# Mutating a helical minibinder against a Cellulomonas DUF4254 protein

A helical glutamine, able both to make hydrogen bonds and to pack against nonpolar side chains, marks the binding site on this DUF4254 domain-containing protein from Cellulomonas. All structures and binding effects described here come from computation rather than measurement.

Target sequence: MPILWCAHTDADQRGLLEALADWVSWLKDRYRLDHRVVPECWAQHSELVEELSALHLAWQVAYASTSPADAALTWHERFAMARIRFGDWVARTGCRPDAHRPPL

Starting binder, 84 residues: HLSPEEKERRKAELQRELMEELDEYLAKANAKLDALREELARNAGDEEAAARIERQIREKEEEDNEQLQKMYMPYLRALADVNS

This is the structural model for those sequences.
Amino acid sequence: MPILWCAHTDADQRGLLEALADWVSWLKDRYRLDHRVVPECWAQHSELVEELSALHLAWQVAYASTSPADAALTWHERFAMARIRFGDWVARTGCRPDAHRPPL
Amino acid sequence: HLSPEEKERRKAELQRELMEELDEYLAKANAKLDALREELARNAGDEEAAARIERQIREKEEEDNEQLQKMYMPYLRALADVNS
């Protein structure tokens, strides 16, 4: 159940978000994700944080040595669907590439 | 204080340690789930037994997800410490 971010203090959340941001930056560069999928303010949107952390964990599991040979393909399929969800969520926020719009 | 190269080596080491933990856990978790799925197949004609076994499978999957998150969060925190 992905509520782990809500259970942490603000200071704990900041450190964890910074660590996740390293992977998110790698992900954005590797897959050329633009602001319509992962905006600069992604860390301020709980839905994006929860999905990105779930993708990060699933990515680690997919490359574990006991995983099925096709696990990386499965991860990429799930990632493709997540990119669509990100686009839908980001479009609904009205956030600009460099400016966060608080939720209504 | 770590150099950029030392930080990257530490991060690679932390990732390897996480993958070792995941491998150990998943091997046991998947064996248990496989046994439950085999039991479900043996009881496919018994609706009450099948429903009970399906519930056991869902409960095990939820437990596994919780345990995976418990392994992930210390790893993420250790990454944060390397960056600090």
């Amino acid at each position: 159940m992905p509520i782990l971010w809500c259970a942490h203090t603000d200071a704990d959340q900041r450190g964890l978000l910074e660590a996740l941001a390293d992977w998110v930056s790698w992900l954005k560069d590797r897959y050329r994700l633009d602001h319509r999928v992962v905006p600069e303010c992604w860390a301020q949107h709980s839905e994006l944080v929860e999905e990105l952390s779930a993708l990060h964990l699933a990515w680690q599991v997919a490359y574990a040595s006991t995983s099925p040979a096709d696990a990386a393909l499965t991860w990429h399929e799930r990632f493709a669907m997540a990119r669509i969800r990100f686009g839908d969520w980001v479009a609904r926020t009205g956030c600009r590439p460099d400016a966060h719009r608080p939720p209504l | 204080h770590l150099s950029p190269e030392e930080k990257e080596r530490r991060k690679a080491e932390l990732q390897r340690e996480l993958m070792e933990e995941l491998d150990e856990y998943l091997a046991k978790a998947n064996a248990k789930l496989d046994a439950l799925r085999e039991e479900l197949a043996r009881n496919a004609g018994d609706e009450e037994a099948a429903a009970r076994i399906e519930r056991q499978i869902r409960e095990k999957e939820e437990e596994d997800n919780e345990q995976l998150q418990k392994m992930y969060m210390p790893y993420l925190r250790a990454l944060a410490d390397v960056n600090s």

The glutamine is target Gln60, which both binder helices contact. Each round mutates the binder and compares the variant with the reference, the best design so far, initially the starting binder.

## Round 1: p.Leu18Thr

p.Leu18Thr pushes predicted binding sharply downward. Leu18, on binder helix 1, packs against target Gln60, whereas the variant cannot be placed on the target with confidence. Threonine is shorter, more polar and less suited to helices, so it probably covers the glutamine poorly. The reference stays.

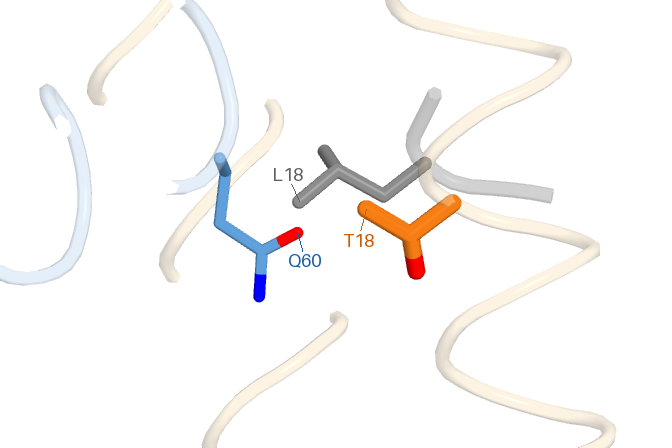
Close-up of p.Leu18Thr near target Gln60, with the old side chain gray, the new one orange and target residues blue. Throughout, dashed lines are the polar contacts of just the one model drawn; the text counts only contacts that most of the models share.

## Round 2: p.Leu76Phe

p.Leu76Phe in the binder greatly weakens predicted binding. Leu76, on helix 2, sits against a hydrophobic patch of target Trp5, Leu16, Ala19 and Leu20. No reliable complex emerges with phenylalanine, whose rigid ring may fit this patch badly despite being nonpolar. Leucine is kept.

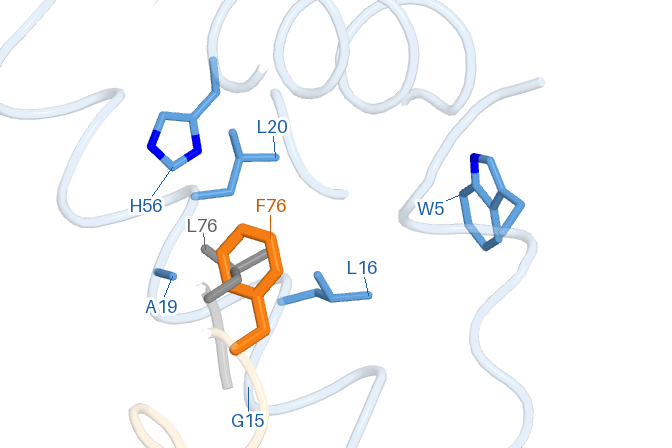
Close-up of p.Leu76Phe with target Trp5, Leu16, Ala19 and Leu20.

## Round 3: p.Leu79Trp

The modelled interface for p.Leu79Trp is likely about equal to that of the reference. Leu79, on helix 2, only grazes target Ala19; tryptophan packs against Ala19 and Asp22 and hydrogen-bonds to the latter. However, binder Leu76 loses target Trp5 and binder Arg77 loses target Leu16, perhaps cancelling the gain. The mutation is not adopted.

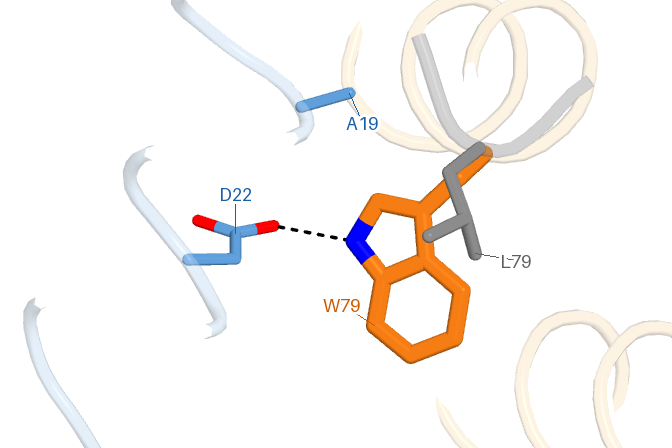
Close-up of p.Leu79Trp with target Ala19 and Asp22.

## Round 4: p.Gln15Phe + p.Leu68Thr

p.Gln15Phe + p.Leu68Thr drives predicted binding far down. In the reference, Gln15 on helix 1 hydrogen-bonds to target Gln60, and Leu68 on helix 2 packs against target Leu57. The variant's placement is uncertain. Phenylalanine cannot make that bond and threonine offers less nonpolar surface, so either could be responsible. Both are discarded.

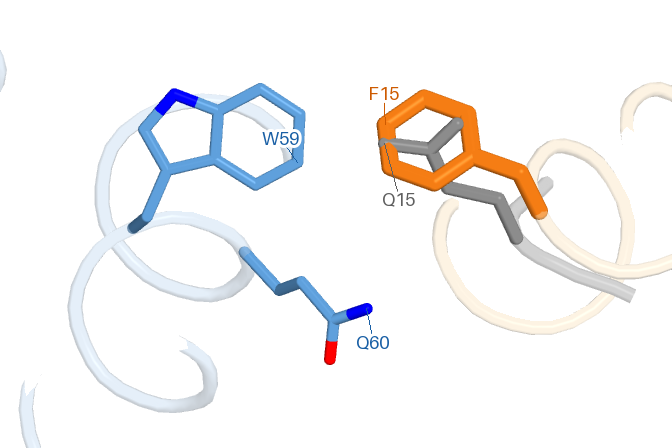
Close-up of p.Gln15Phe with target Trp59 and Gln60.

## Round 5: p.Gln15Ser + p.Asn83Tyr

p.Gln15Ser + p.Asn83Tyr is predicted to weaken binding greatly, and the model settles on no dependable arrangement. Serine may be too short to inherit the bond from binder Gln15 to target Gln60. Tyrosine may be too bulky where Asn83, at the end of helix 2, hydrogen-bonds to target Asp22. The effects cannot be separated, and the reference stands.

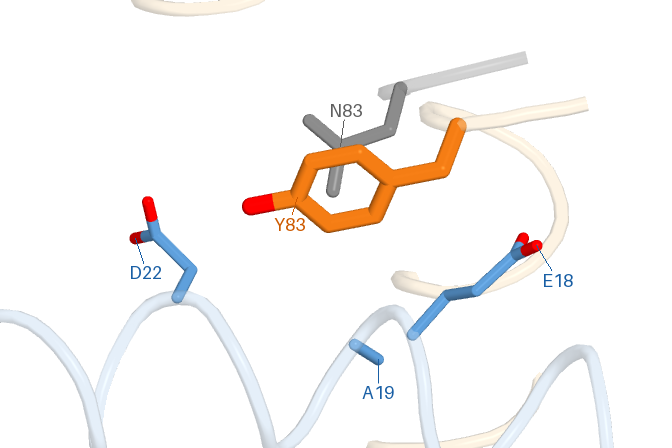
Close-up of p.Asn83Tyr with target Glu18, Ala19 and Asp22.

## Round 6: p.Tyr75Ser + p.Ala80Ile

For p.Tyr75Ser + p.Ala80Ile, the computed interface is likely far worse than the reference's. On helix 2, Tyr75 hydrogen-bonds to target Gln60 and Ala80 rests against target Gly15. The variant has no trustworthy binding geometry. Serine may fall short of the glutamine, or branched isoleucine may crowd the target helix. Neither is kept.

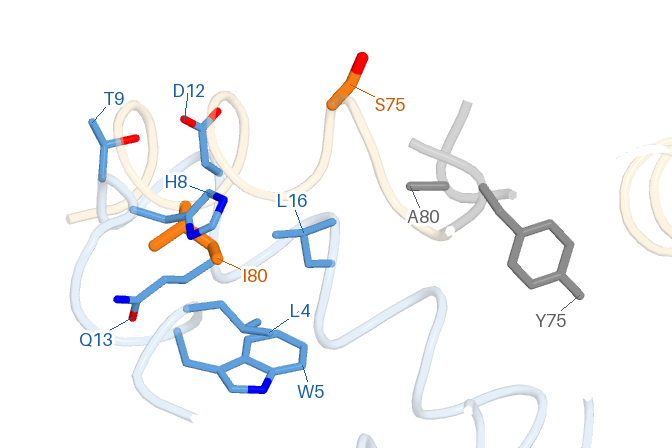
Close-up of p.Tyr75Ser + p.Ala80Ile laid onto the earlier design's pose, with target residues including Trp5, His8, Asp12 and Leu16.

## Round 7: p.Leu76Arg + p.Ala80Ile

p.Leu76Arg + p.Ala80Ile sends predicted binding steeply downward, with no convincing docked structure. Arginine would bring a charge into the hydrophobic patch that binder Leu76 occupies, which is usually costly. Isoleucine opposite target Gly15 is a second possible cause. The reference is unchanged.

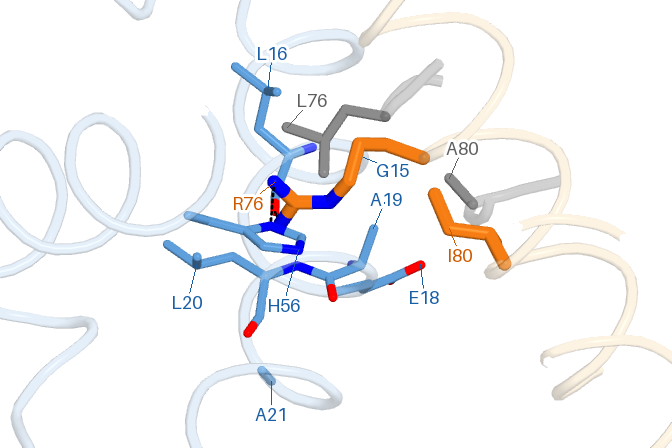
Close-up of p.Leu76Arg + p.Ala80Ile with target residues including Gly15, Leu16, Ala19 and Leu20.

## Round 8: p.Arg10Lys

p.Arg10Lys leaves predicted binding essentially as it is. Neither side chain at this helix 1 position makes lasting contact with the target, and the positive charge is preserved, which plausibly explains the tolerance. Arginine stays.

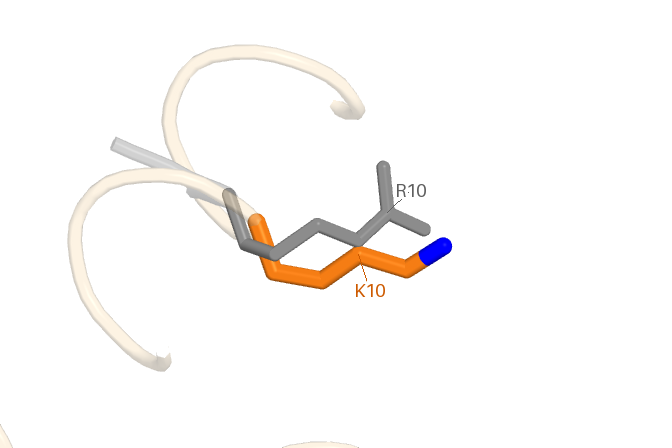
Close-up of p.Arg10Lys, with no target residue near enough to draw.

## Round 9: p.Arg77Lys + p.Ala80Ile

The predicted interface for p.Arg77Lys + p.Ala80Ile is likely much poorer than the reference's. Arg77, on helix 2, forms a salt bridge with target Asp12 and packs against target Leu16; the variant cannot be positioned reliably. Because lysine keeps the charge, suspicion falls on Ile80, shared with rounds 6 and 7, although it is never tested alone. The pair is dropped.

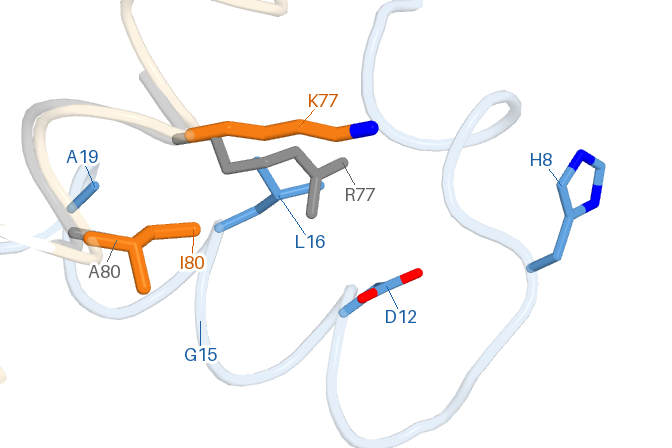
Close-up of p.Arg77Lys + p.Ala80Ile with target Asp12, Gly15, Leu16 and Ala19.

## Round 10: p.Glu63Ala + p.Ala80Arg

p.Glu63Ala + p.Ala80Arg hardly moves predicted binding. Position 63, on helix 2, has no persistent target contact before or after. Arg80 retains the packing against target Gly15 and adds a salt bridge to target Asp12, while binder Asp23 stops packing against target Thr66. A long, flexible side chain evidently fits here, so any problem with isoleucine may lie in its branching. The reference stays.

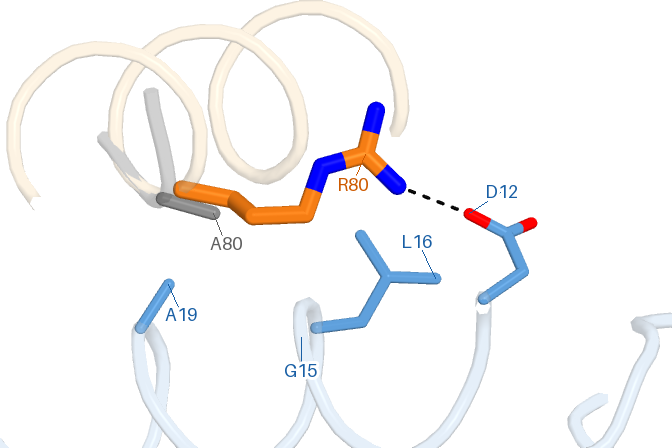
Close-up of p.Ala80Arg with target Asp12, Gly15, Leu16 and Ala19.

## Round 11: p.Leu18Phe

p.Leu18Phe in the binder strengthens predicted binding. Leucine packs only against target Gln60, while phenylalanine also reaches target Leu57, although binder Asp23 loses its packing with target Thr66. Taken with the threonine result, this suggests that the position benefits from a broad nonpolar surface. The variant becomes the reference.

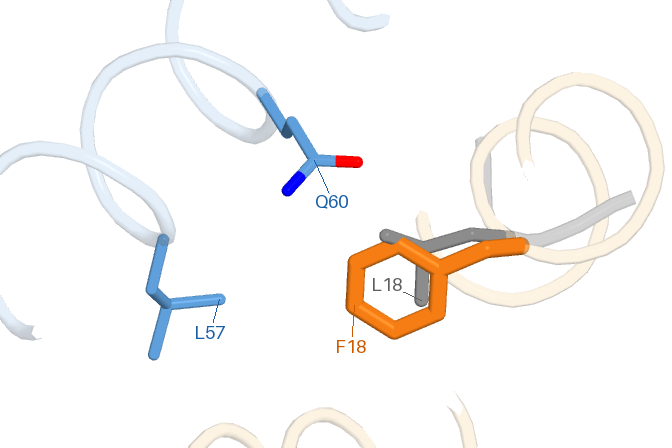
Close-up of p.Leu18Phe with target Leu57 and Gln60.

## Round 12: p.Leu22Ile + p.Pro74Asn

The modelled interface for p.Leu22Ile + p.Pro74Asn is likely better than the reference's. Ile22, on helix 1, packs against target Gln60 and Val61 just as leucine does. Position 74 remains without a stable target contact, but removing proline may relax helix 2.

Binder Asp23 gains packing with target Thr66 and hydrogen bonds to its backbone and side chain. Meanwhile, binder Leu76 loses target Leu16, and binder Asn83 loses its bond to target Asp22. A small repositioning could explain the improvement, but neither mutation can be credited alone. Both carry forward.

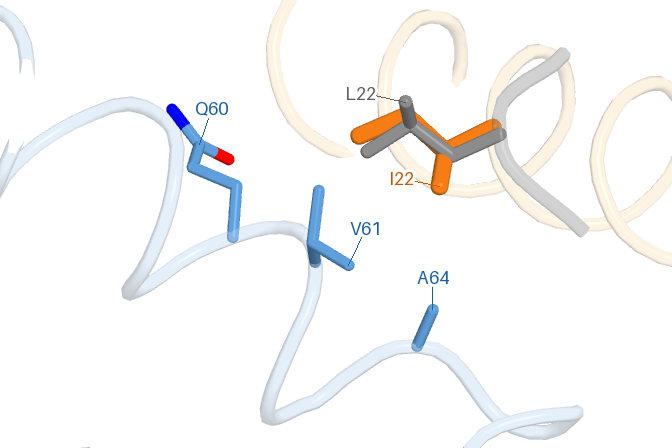
Close-up of p.Leu22Ile with target Gln60, Val61 and Ala64.

## Round 13: p.Tyr75Gln

p.Tyr75Gln pushes predicted binding upward. In the current reference, Tyr75 only brushes target His56 and Gln60. Glutamine hydrogen-bonds to Gln60, and binder Gln15 regains its own bond to that residue, while binder Leu79 stops packing against target Ala19. A flexible amide, longer than the serine of round 6, seems well matched to this partner. The variant is the new reference.

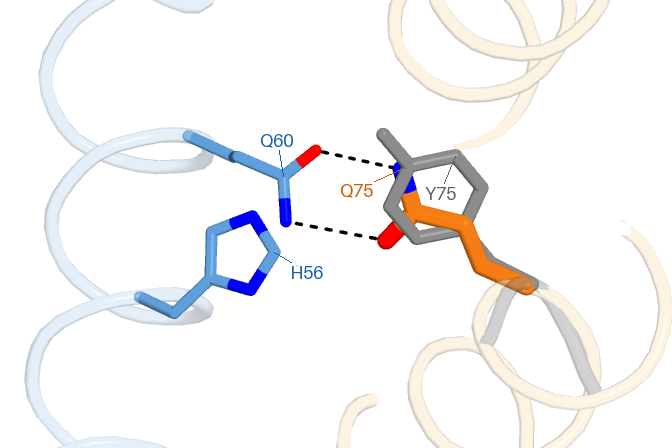
Close-up of p.Tyr75Gln with target His56 and Gln60.

## Round 14: p.Lys70Arg

p.Lys70Arg leaves expected binding about the same. Neither residue at this helix 2 position engages the target consistently, so exchanging one positive side chain for another probably changes little. Lysine is retained.

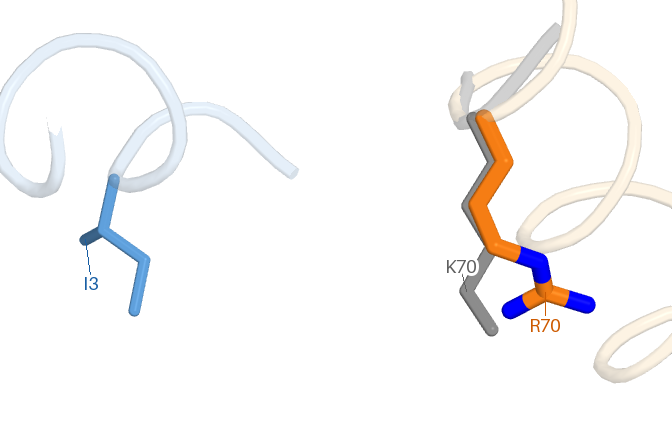
Close-up of p.Lys70Arg with target Ile3.

## Round 15: p.Lys11Tyr

For p.Lys11Tyr, the computed interface is likely far worse than that of the reference. Lys11, on helix 1, forms a salt bridge with target Asp22, which tyrosine replaces with a hydrogen bond. Binder Gln15 and Ile22 also lose contacts with target Gln60, and binder Asp23 loses its bond to the backbone of target Thr66. The charge pair may therefore help hold the whole helix in place. Lysine stays.

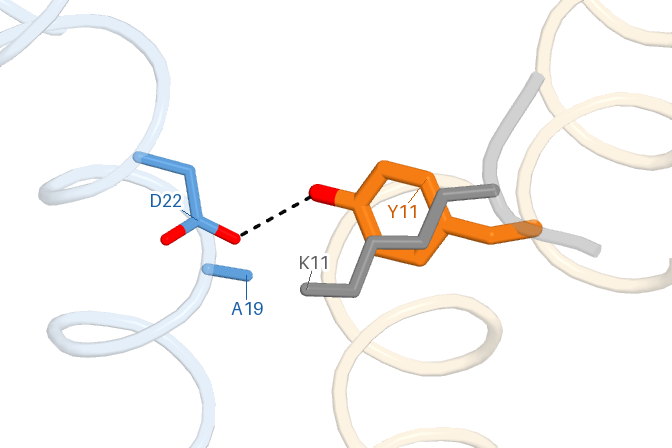
Close-up of p.Lys11Tyr with target Ala19 and Asp22.

## Round 16: p.Asp23Gln

p.Asp23Gln pulls predicted binding sharply down. Asp23, on helix 1, packs against the target loop of Ala64, Ser65 and Thr66, hydrogen-bonding to the backbone and side chains of the last two. Glutamine makes only glancing contact with Ala64 and Thr66, suggesting that the loop needs a short, charged acceptor.

Binder Met19, Ile22 and Leu26 gain packing against target Tyr63, Ala64 and Val61, respectively, but binder Gln15 and Phe18 lose contacts with target Gln60. Aspartate is kept.

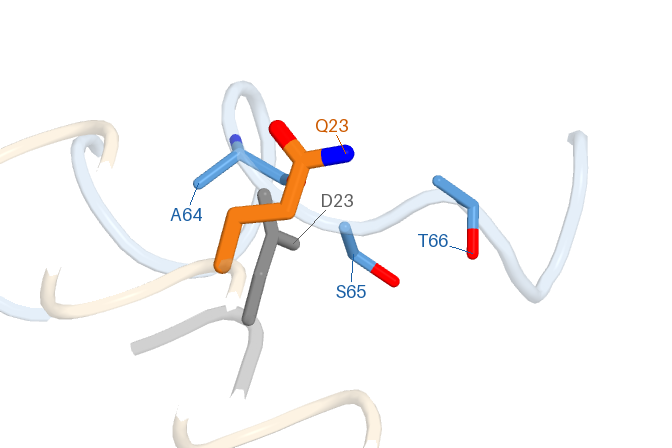
Close-up of p.Asp23Gln with target Ala64, Ser65 and Thr66.

## The resulting design

The best design comes from round 13 and carries p.Leu18Phe + p.Leu22Ile + p.Pro74Asn + p.Tyr75Gln. Its interface is modelled with confidence, and its predicted binding is far better than the starting binder's.

Final binder: HLSPEEKERRKAELQREFMEEIDEYLAKANAKLDALREELARNAGDEEAAARIERQIREKEEEDNEQLQKMYMNQLRALADVNS

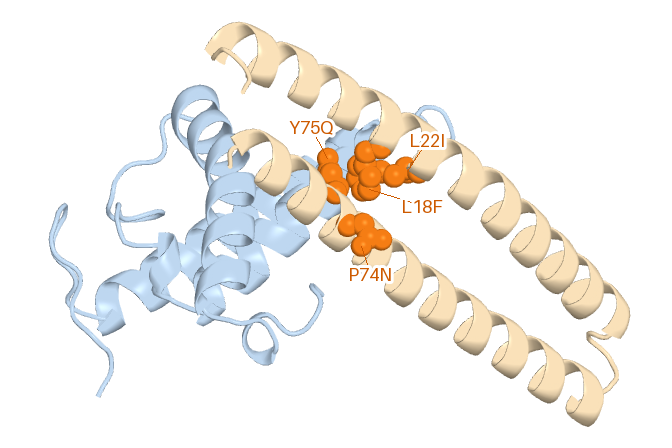
The whole final complex, with the target pale blue, the binder pale orange and side chains that differ from the start as orange spheres.

## What the predictions favor

The predictions favor surrounding target Gln60 with amide partners, binder Gln15 and Gln75, and nonpolar packing from binder Phe18, Met19 and Ile22. The contact of Phe18 with target Leu57 is absent from the final model, so its advantage may not depend on it. Helix 1 also appears to need two charged anchors: Lys11 for target Asp22, and Asp23 for the target's Ser65 and Thr66 loop.

On helix 2, the models favor aliphatic Leu76 against target Trp5 and Ala19, with alanine sufficient at binder position 80 opposite target Gly15. Binder Tyr72 meets target Ser53, His56 and Leu57, binder Met73 meets target Leu16, and binder Gln69 meets target Met1, although these positions are untested.

The predictions argue against threonine at binder position 18, phenylalanine at 76, tyrosine at 11 and glutamine at 23. Arginine at 76, isoleucine at 80 and replacements for Gln15 are also suspect, but appear only in paired mutations. Extra contacts from binder positions 79 and 80 bring no clear predicted gain, and in both cases contacts elsewhere are lost.